The target was the YfcL protein from Neptunomonas, or possibly a single domain of it. The binding site was largely helical and mixed charged and polar side chains with exposed hydrophobic ones.

Target sequence: MPKTNGDTLYNWLLQQELQGDDDRRFYSSYLLGHVSLALADTEELPEQFIERLNQGLNDAIPDDKLSEKDIEGIHALLAEGLK

Starting antibody Fv: VH: DVQLQESGPSLVKPSQTLSLTCSVTGDSELADGVSWIRKFPGNRLEYMGFVDKDGNTYYNPSLKSRISITRDTSKNQYYLDLNSVTTEDTATYYCANPFLNYWGQGTLVTVSA VL: DIVLTQSPATLSVTPGNSVSLSCRASQSIVNYLHWYQQKSHESPRLLIKYASLLESGIPSRFSGSGSGTDFTLSINSVETEDFGMYFCQQSFDEPLTFGGGTKLEIK

The predicted pose of the binder on its target:
Amino acid sequence: MPKTNGDTLYNWLLQQELQGDDDRRFYSSYLLGHVSLALADTEELPEQFIERLNQGLNDAIPDDKLSEKDIEGIHALLAEGLK
Amino acid sequence: DVQLQESGPSLVKPSQTLSLTCSVTGDSELADGVSWIRKFPGNRLEYMGFVDKDGNTYYNPSLKSRISITRDTSKNQYYLDLNSVTTEDTATYYCANPFLNYWGQGTLVTVSA
Amino acid sequence: DIVLTQSPATLSVTPGNSVSLSCRASQSIVNYLHWYQQKSHESPRLLIKYASLLESGIPSRFSGSGSGTDFTLSINSVETEDFGMYFCQQSFDEPLTFGGGTKLEIK
């Protein structure tokens, strides 16, 4: 039985990391870390995966001192994967 | 920082083409492309479209046969052309960077006979 | 098109009090919801991006919350400079769309 959107998103991001240019590899690697945490945090409530993922991203982005370009690139890649 | 400034006529007659220029100065990496947005009387905002650094465009389907967004990279200028205007195109027109966090001051264009 | 519905249309507040402004999307936009302020004769000013990320240079009395379809902009201890229009905007799907706005005015 297929798992939540999270497992599909994770595998999709792995492909982006392997096949992408430098920016896309960076954005996918950043997202993979957060997707892994959100999957672990919502193992018992998979319907909360997206909300937990976004909360984790919003909490981490200011501390990681990402540029505006990188913030936009990360979110653009995530939107691609969620569609 | 990046600065954007709209320029062009403030009065256009119905059926004519509305033509505006967005001049971009400052850090060009923050404005690698331009979006056009308009605000109608009554505070309704409409996203019109963009052109990016590579010349790719997007046009809102509500405008698609009437709108053209172009650029001159040698002058850091971007252009909006809206054909066949009517009084319903009266609005304040803004240019902004692709991330919509840097906006020009806006220019009011009135379409009136 | 994704419709964003803002409420209330007008909100009257005495400076020093706190307020919340609502934005509801016609379908899930995840957290791709951004908040702008626009004062008379000025251009829009980005306040909050991606539902809860405060834009650089924006006072910490502004905050955003929500995900999916229901979003809130909160202003703690409203100051006189905060009066004006507030718009939400979604970037999840094209065309990008804006809400109809909430006017924040002095009580």

The site ran from Ile50 to Lys83, with Glu68, Lys69 and Glu72 forming a charged patch. Binder residues are marked HC (heavy chain) or LC (light chain) and numbered sequentially along each chain; unmarked residues belong to the target. All structures and binding effects were computed, and none was measured. Each trial was built on and compared with the best design so far, termed the reference.

Trial 1 made the CDR-L2 substitution LC Leu53Met, where leucine rested on Pro62. Predicted binding was preserved, and the reference was unchanged. Methionine lay against Asn58 instead, and LC Tyr50 lost its backbone hydrogen bond to that residue. One flexible hydrophobic side chain apparently stood in for another.

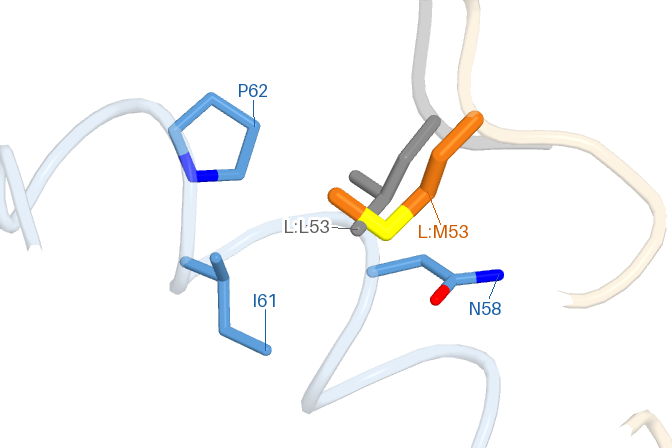
LC Leu53Met is shown near Asn58, Ile61 and Pro62, with the old side chain gray, the new one orange and target residues blue. Here and below, any dashes link polar atoms that lie close in one sampled model; the description keeps to bonds found in a majority of the models.

Trial 2 tested LC Tyr50Ser in CDR-L2. The tyrosine lay against Glu72 and His75, hydrogen-bonded to Glu72 and made a backbone hydrogen bond to Asn58. With serine, the binder was predicted to grip the target far worse and was discarded. No reliable binding mode emerged, perhaps because serine was too short to reach Glu72 or His75.

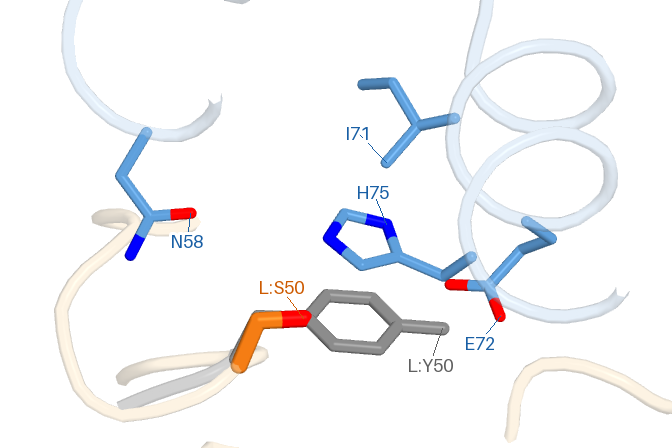
LC Tyr50Ser is overlaid on the reference pose beside Asn58, Ile71, Glu72 and His75.

Trial 3 combined HC Asn101His with LC Asn31Gln/Tyr50Asn. Besides the tyrosine's contacts, these positions supplied a hydrogen bond to Glu68 from CDR-H3 and contact with Asn54 from CDR-L1. The variant's modelled binding was on par with that of the reference, which was retained. HC His101 kept the Glu68 bond, LC Gln31 added one to Asn54, and LC Asn50 bonded to His75. New polar contacts may have offset the missing ring, although no substitution was isolated.

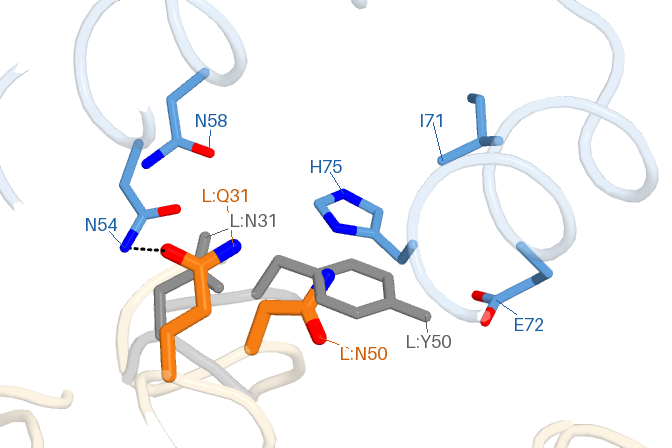
LC Asn31Gln/Tyr50Asn is shown with Asn54, Asn58, Ile71, Glu72 and His75.

Trial 4 introduced HC Tyr102Arg in CDR-H3, where tyrosine only grazed Glu68. Predicted binding was higher, and the variant became the reference. Arginine formed a salt bridge with Glu68, and its long, positively charged side chain probably suited that carboxylate better. HC Glu29 and HC Leu30 also came against Lys69 and Glu68, respectively, and LC Asn31 bonded to Asn54.

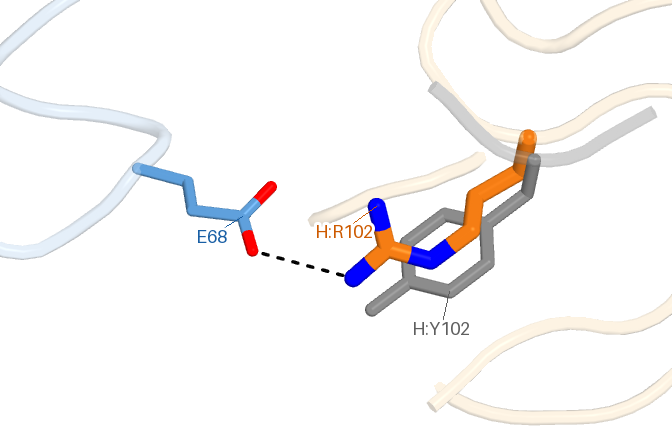
HC Tyr102Arg is shown with Glu68.

Trial 5 joined HC Leu30Met with LC Tyr50Arg/Ser52Asp. The CDR-H1 leucine touched Glu68, the tyrosine spanned Asn58, Glu72 and His75, and the serine hydrogen-bonded to Asn58. The computed effect was a large reduction in binding, so the variant was dropped. It could not be placed reliably on the target. Two new charges in CDR-L2 may have disrupted that loop's contacts, but the individual effects could not be separated.

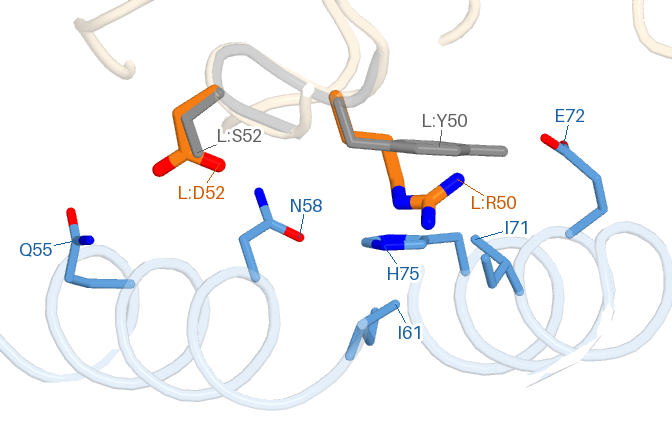
LC Tyr50Arg/Ser52Asp is overlaid on the reference pose near Asn58, Ile71, Glu72 and His75.

Trial 6 shortened a CDR-H1 side chain that touched Lys69, through HC Glu29Asp. The variant was predicted to be an equivalent binder, and the reference stood. Aspartate made no persistent target contact, suggesting that the Lys69 contact contributed little.

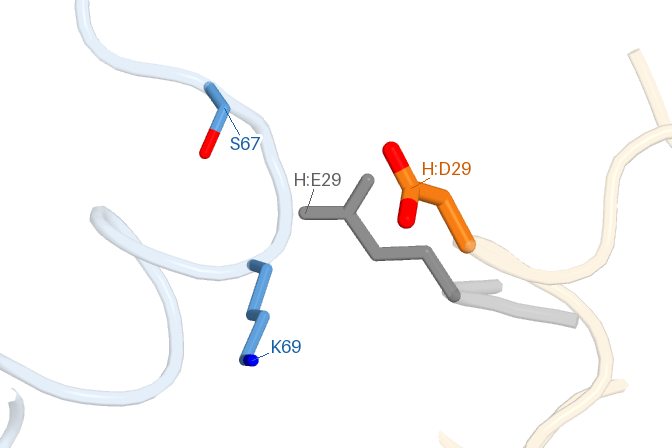
HC Glu29Asp is shown near Ser67 and Lys69.

Trial 7 combined HC Phe99Leu with LC Val30Tyr/Ser52Met. The CDR-H3 phenylalanine covered Glu68, Lys69 and Glu72, the CDR-L1 valine touched Leu82, and the serine bonded to Asn58. Modelled binding was impaired, and the substitutions were not kept. The binder shifted on the target: LC Tyr30 reached Ile50 as well as Leu82, but HC Leu99 and LC Met52 made only marginal contact. HC Asn101 lost its bond to Glu68, and HC Lys53 approached the like-charged Lys69. Together, these costs probably outweighed the added packing.

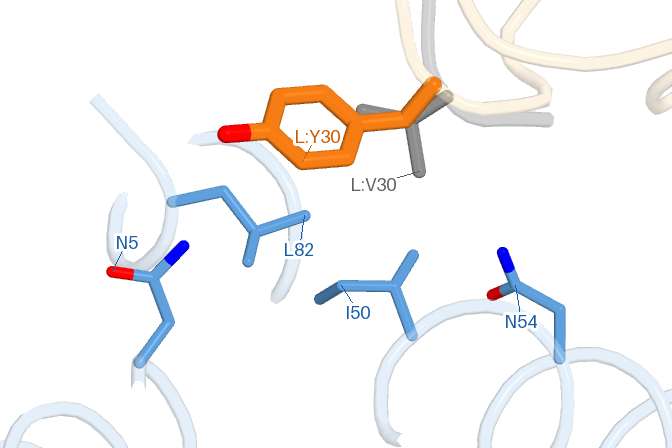
LC Val30Tyr is shown with Ile50, Asn54 and Leu82.

Trial 8 tested LC Leu53Asn, where leucine now contacted Ile61 and Pro62. With asparagine, the binder was expected to grip the target better, and it became the reference. The amide hydrogen-bonded to Asn58, the framework residue LC Lys49 formed a salt bridge with Glu72, and LC Phe92 gained contact with Ala79 and Leu82. These gains appeared to outweigh lost contacts, including those of LC Asn31 with Asn54.

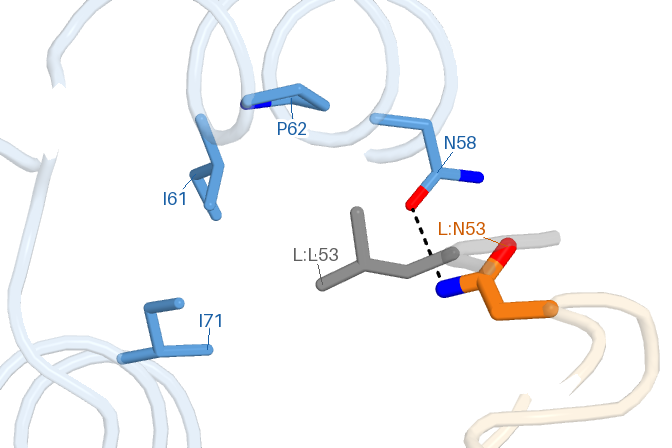
LC Leu53Asn is shown with Asn58, Ile61, Pro62 and Ile71.

Trial 9 enlarged a CDR-L3 ring with LC Phe92Trp. Phenylalanine lay against Ala79, Leu82 and Lys83 and made a backbone hydrogen bond to Lys83. The variant's predicted binding matched that of the reference, which remained in place. Tryptophan reproduced the same contacts, so the surface seemed to accommodate either aromatic ring.

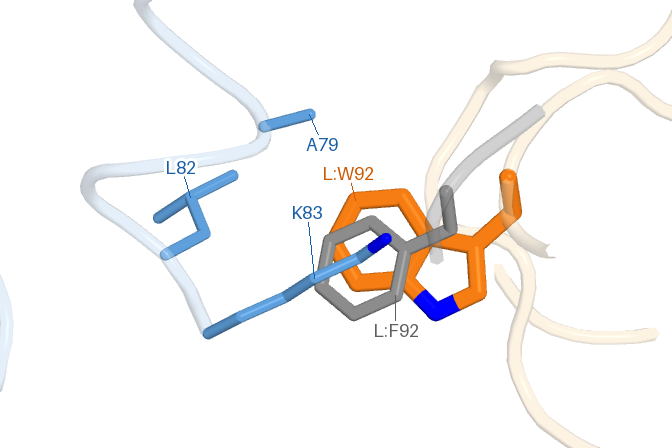
LC Phe92Trp is shown with Ala79, Leu82 and Lys83.

Trial 10 removed a CDR-L1 hydroxyl with LC Tyr32Phe. The tyrosine rested on His75 and Ala79 and hydrogen-bonded to the backbone of both. Computed binding was far lower, and the variant was set aside. No dependable complex was obtained. Phenylalanine could not make those hydrogen bonds, which may have mattered in this particular background.

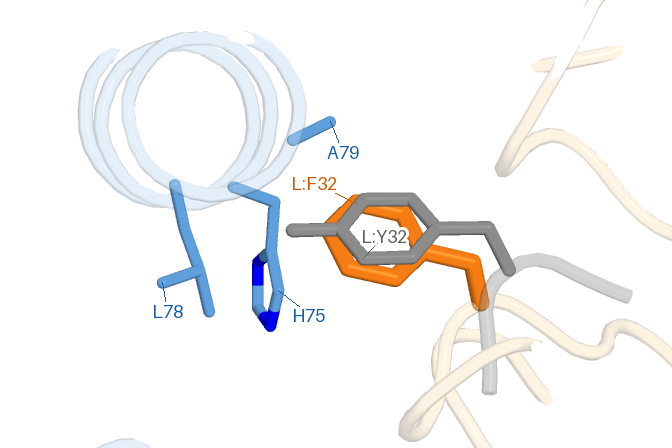
LC Tyr32Phe is shown with His75, Leu78 and Ala79.

Trial 11 combined LC Tyr32Phe/Asn53Leu/Phe92Trp, altering the contacts with His75 and Ala79, the bond to Asn58 and the ring beside Lys83. The predicted effect was a large improvement, and the variant became the reference. LC Phe32 stayed on His75 and Ala79 without hydrogen bonds, LC Leu53 covered Asn58, Ile61 and Pro62, and LC Trp92 kept its predecessor's contacts. LC Lys49 exchanged its salt bridge for packing against Ile71. No substitution here had been favored alone, so the effects apparently depended on one another, in a way the contacts did not fully explain.

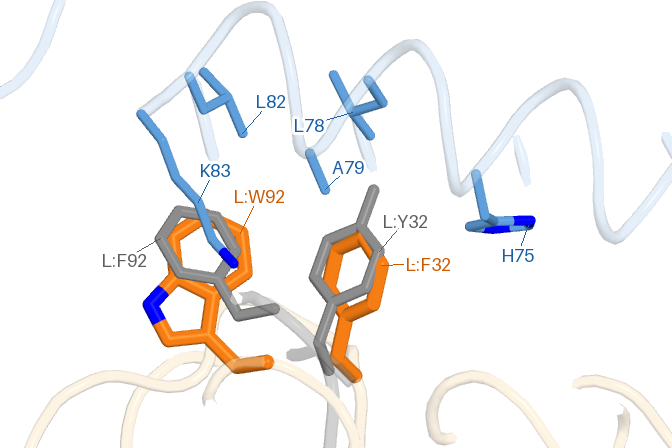
LC Tyr32Phe/Phe92Trp is shown with His75, Leu78, Ala79, Leu82 and Lys83.

Trial 12 paired HC Phe99Met/Arg102Tyr with LC Phe32Gly. These residues supplied the ring over the charged patch, the Glu68 salt bridge and the ring on His75 and Ala79. The variant was predicted to be a far inferior binder and was not adopted. HC Met99 contacted only Glu72, HC Tyr102 merely brushed Glu68, and LC Gly32 had no stable contact. Losses on both chains probably added up, although their shares were unresolved.

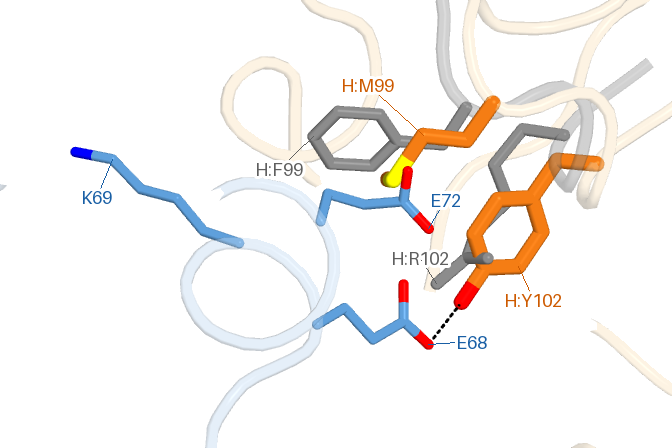
HC Phe99Met/Arg102Tyr is shown with Glu68, Lys69 and Glu72.

Trial 13 made the substitution LC Tyr50Leu. The tyrosine lay against Ile71, Glu72 and His75 and retained its bonds to Asn58 and Glu72. Predicted binding was severely impaired, leaving the reference unchanged, and no reliable binding mode was found. Leucine offered neither tyrosine's ring nor a polar group like the asparagine of trial 3, which may explain its poor fit.

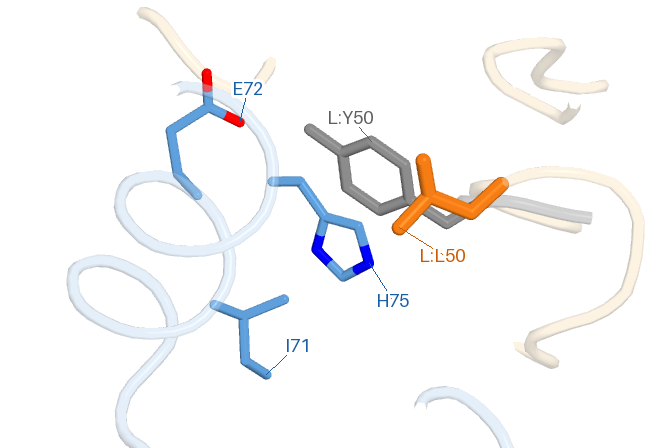
LC Tyr50Leu is shown with Ile71, Glu72 and His75.

Trial 14 tested LC Leu53Lys, at the leucine covering Asn58, Ile61 and Pro62. With lysine, the binder gripped the target far worse in the model and was rejected. Lysine only skimmed Ile61 and Ile71. LC Lys49 regained its Glu72 salt bridge, but both it and LC Tyr50 left Ile71, and the latter lost its Asn58 bond. This partly hydrophobic pocket of the interface had accepted neutral side chains and probably disfavored a charge.

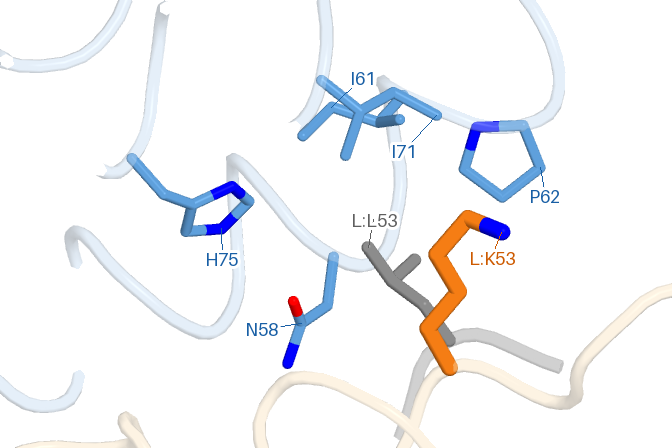
LC Leu53Lys is shown with Asn58, Ile61, Pro62, Ile71 and His75.

Trial 15 replaced the ring lying on His75 and Ala79 through LC Phe32Leu. The variant's computed binding was much weaker than that of the reference, which was kept. Leucine touched Ala79 but not His75, and LC Tyr50 lost its bond to Glu72. A flat aromatic face seemed better suited to the histidine than a branched aliphatic group.

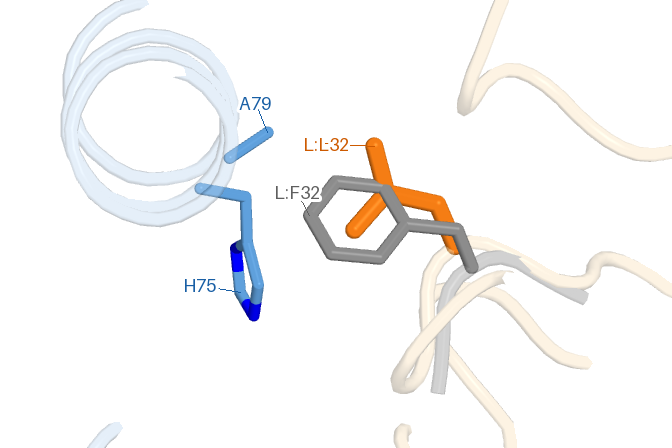
LC Phe32Leu is shown with His75 and Ala79.

Trial 16 returned a hydroxyl to the same ring with LC Phe32Tyr. Predicted binding was steady, and phenylalanine was retained. Tyrosine kept the packing and restored the hydrogen bonds to the backbone of His75 and Ala79. The hydroxyl thus appeared dispensable alongside LC Leu53 and LC Trp92, unlike in trial 10, and its removal was unlikely to explain the gain in trial 11.

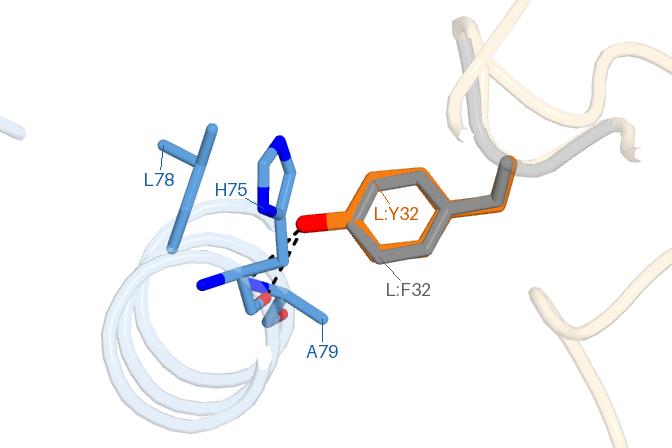
LC Phe32Tyr is shown with His75, Leu78 and Ala79.

Trial 17 tested LC Trp92Leu, where tryptophan covered Ala79, Leu82 and Lys83. The modelled effect was a reduction in binding, and the reference stood. Leucine made only slight contact with Ala79 and Lys83, and the backbone bond to Lys83 was lost, although LC Phe32 gained contact with Leu78. Leucine was probably too small to span a surface that both aromatic residues had covered.

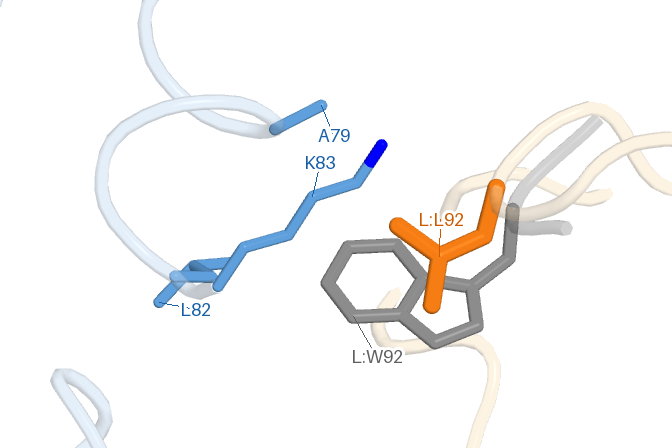
LC Trp92Leu is shown with Ala79, Leu82 and Lys83.

Trial 18 introduced HC Glu29Tyr at the glutamate touching Lys69. The variant was predicted to be a markedly inferior binder and was not carried forward. Tyrosine found no lasting partner, HC Leu30 and HC Asn101 lost Glu68, and HC Phe99 lost Lys69, while LC Lys49 formed salt bridges with Glu68 and Glu72. Because aspartate had given up the Lys69 contact harmlessly, the likelier cause was that added bulk or lost charge disturbed the neighboring HC contacts.

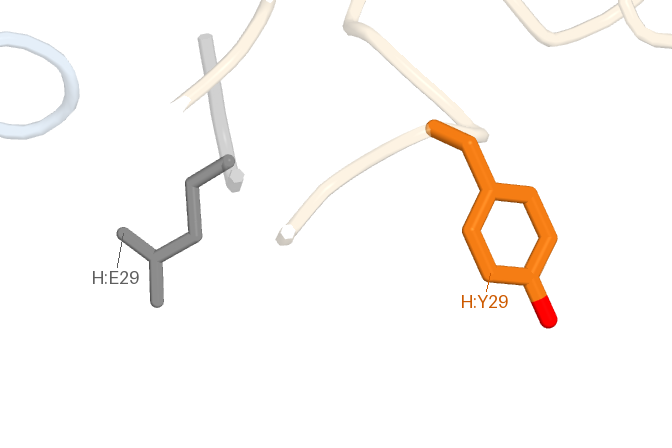
HC Glu29Tyr is shown with the reference overlaid on the variant's pose and no target residue close enough to be drawn.

The best design overall came from trial 11. It differed from the start by HC Tyr102Arg and LC Tyr32Phe/Phe92Trp, had a confidently modelled interface, and was predicted to bind far better.

Final sequence: VH: DVQLQESGPSLVKPSQTLSLTCSVTGDSELADGVSWIRKFPGNRLEYMGFVDKDGNTYYNPSLKSRISITRDTSKNQYYLDLNSVTTEDTATYYCANPFLNRWGQGTLVTVSA VL: DIVLTQSPATLSVTPGNSVSLSCRASQSIVNFLHWYQQKSHESPRLLIKYASLLESGIPSRFSGSGSGTDFTLSINSVETEDFGMYFCQQSWDEPLTFGGGTKLEIK

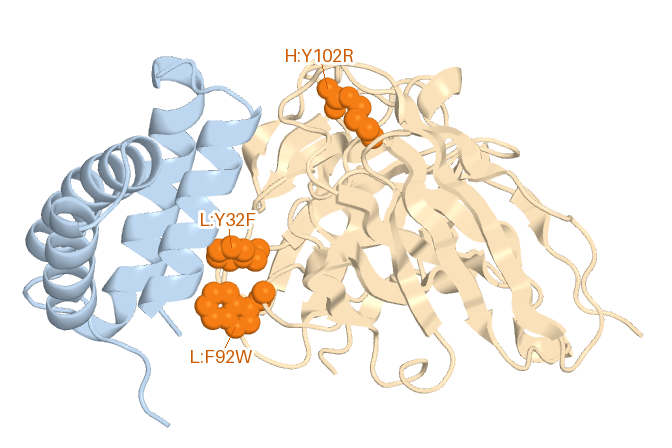
The final complex is shown with the target pale blue, the binder pale orange and side chains that differ from the start as orange spheres.

The predictions favored aromatic side chains along the target's C-terminal end: phenylalanine or tyrosine at LC 32 against His75 and Ala79, and a large ring at LC 92 over Ala79, Leu82 and Lys83. Tyrosine at LC 50 linked Asn58, Ile71, Glu72 and His75, and asparagine was tolerated there in one combination. LC 53 suited a neutral residue, with leucine preferred alongside LC Trp92 and asparagine alongside LC Phe92. At the charged patch, the predictions favored arginine at HC 102 to pair with Glu68. The best design also kept HC Phe99 over that patch, and hydrogen bonds from HC Asn101 to Glu68 and LC Ser52 to Asn58.

The predictions disfavored leucine in place of the rings at LC 32, 50 and 92, serine at LC 50, lysine at LC 53, and tyrosine in place of an acidic residue at HC 29. They also favored judging substitutions in combination, since the same change could be costly in one background and harmless in another.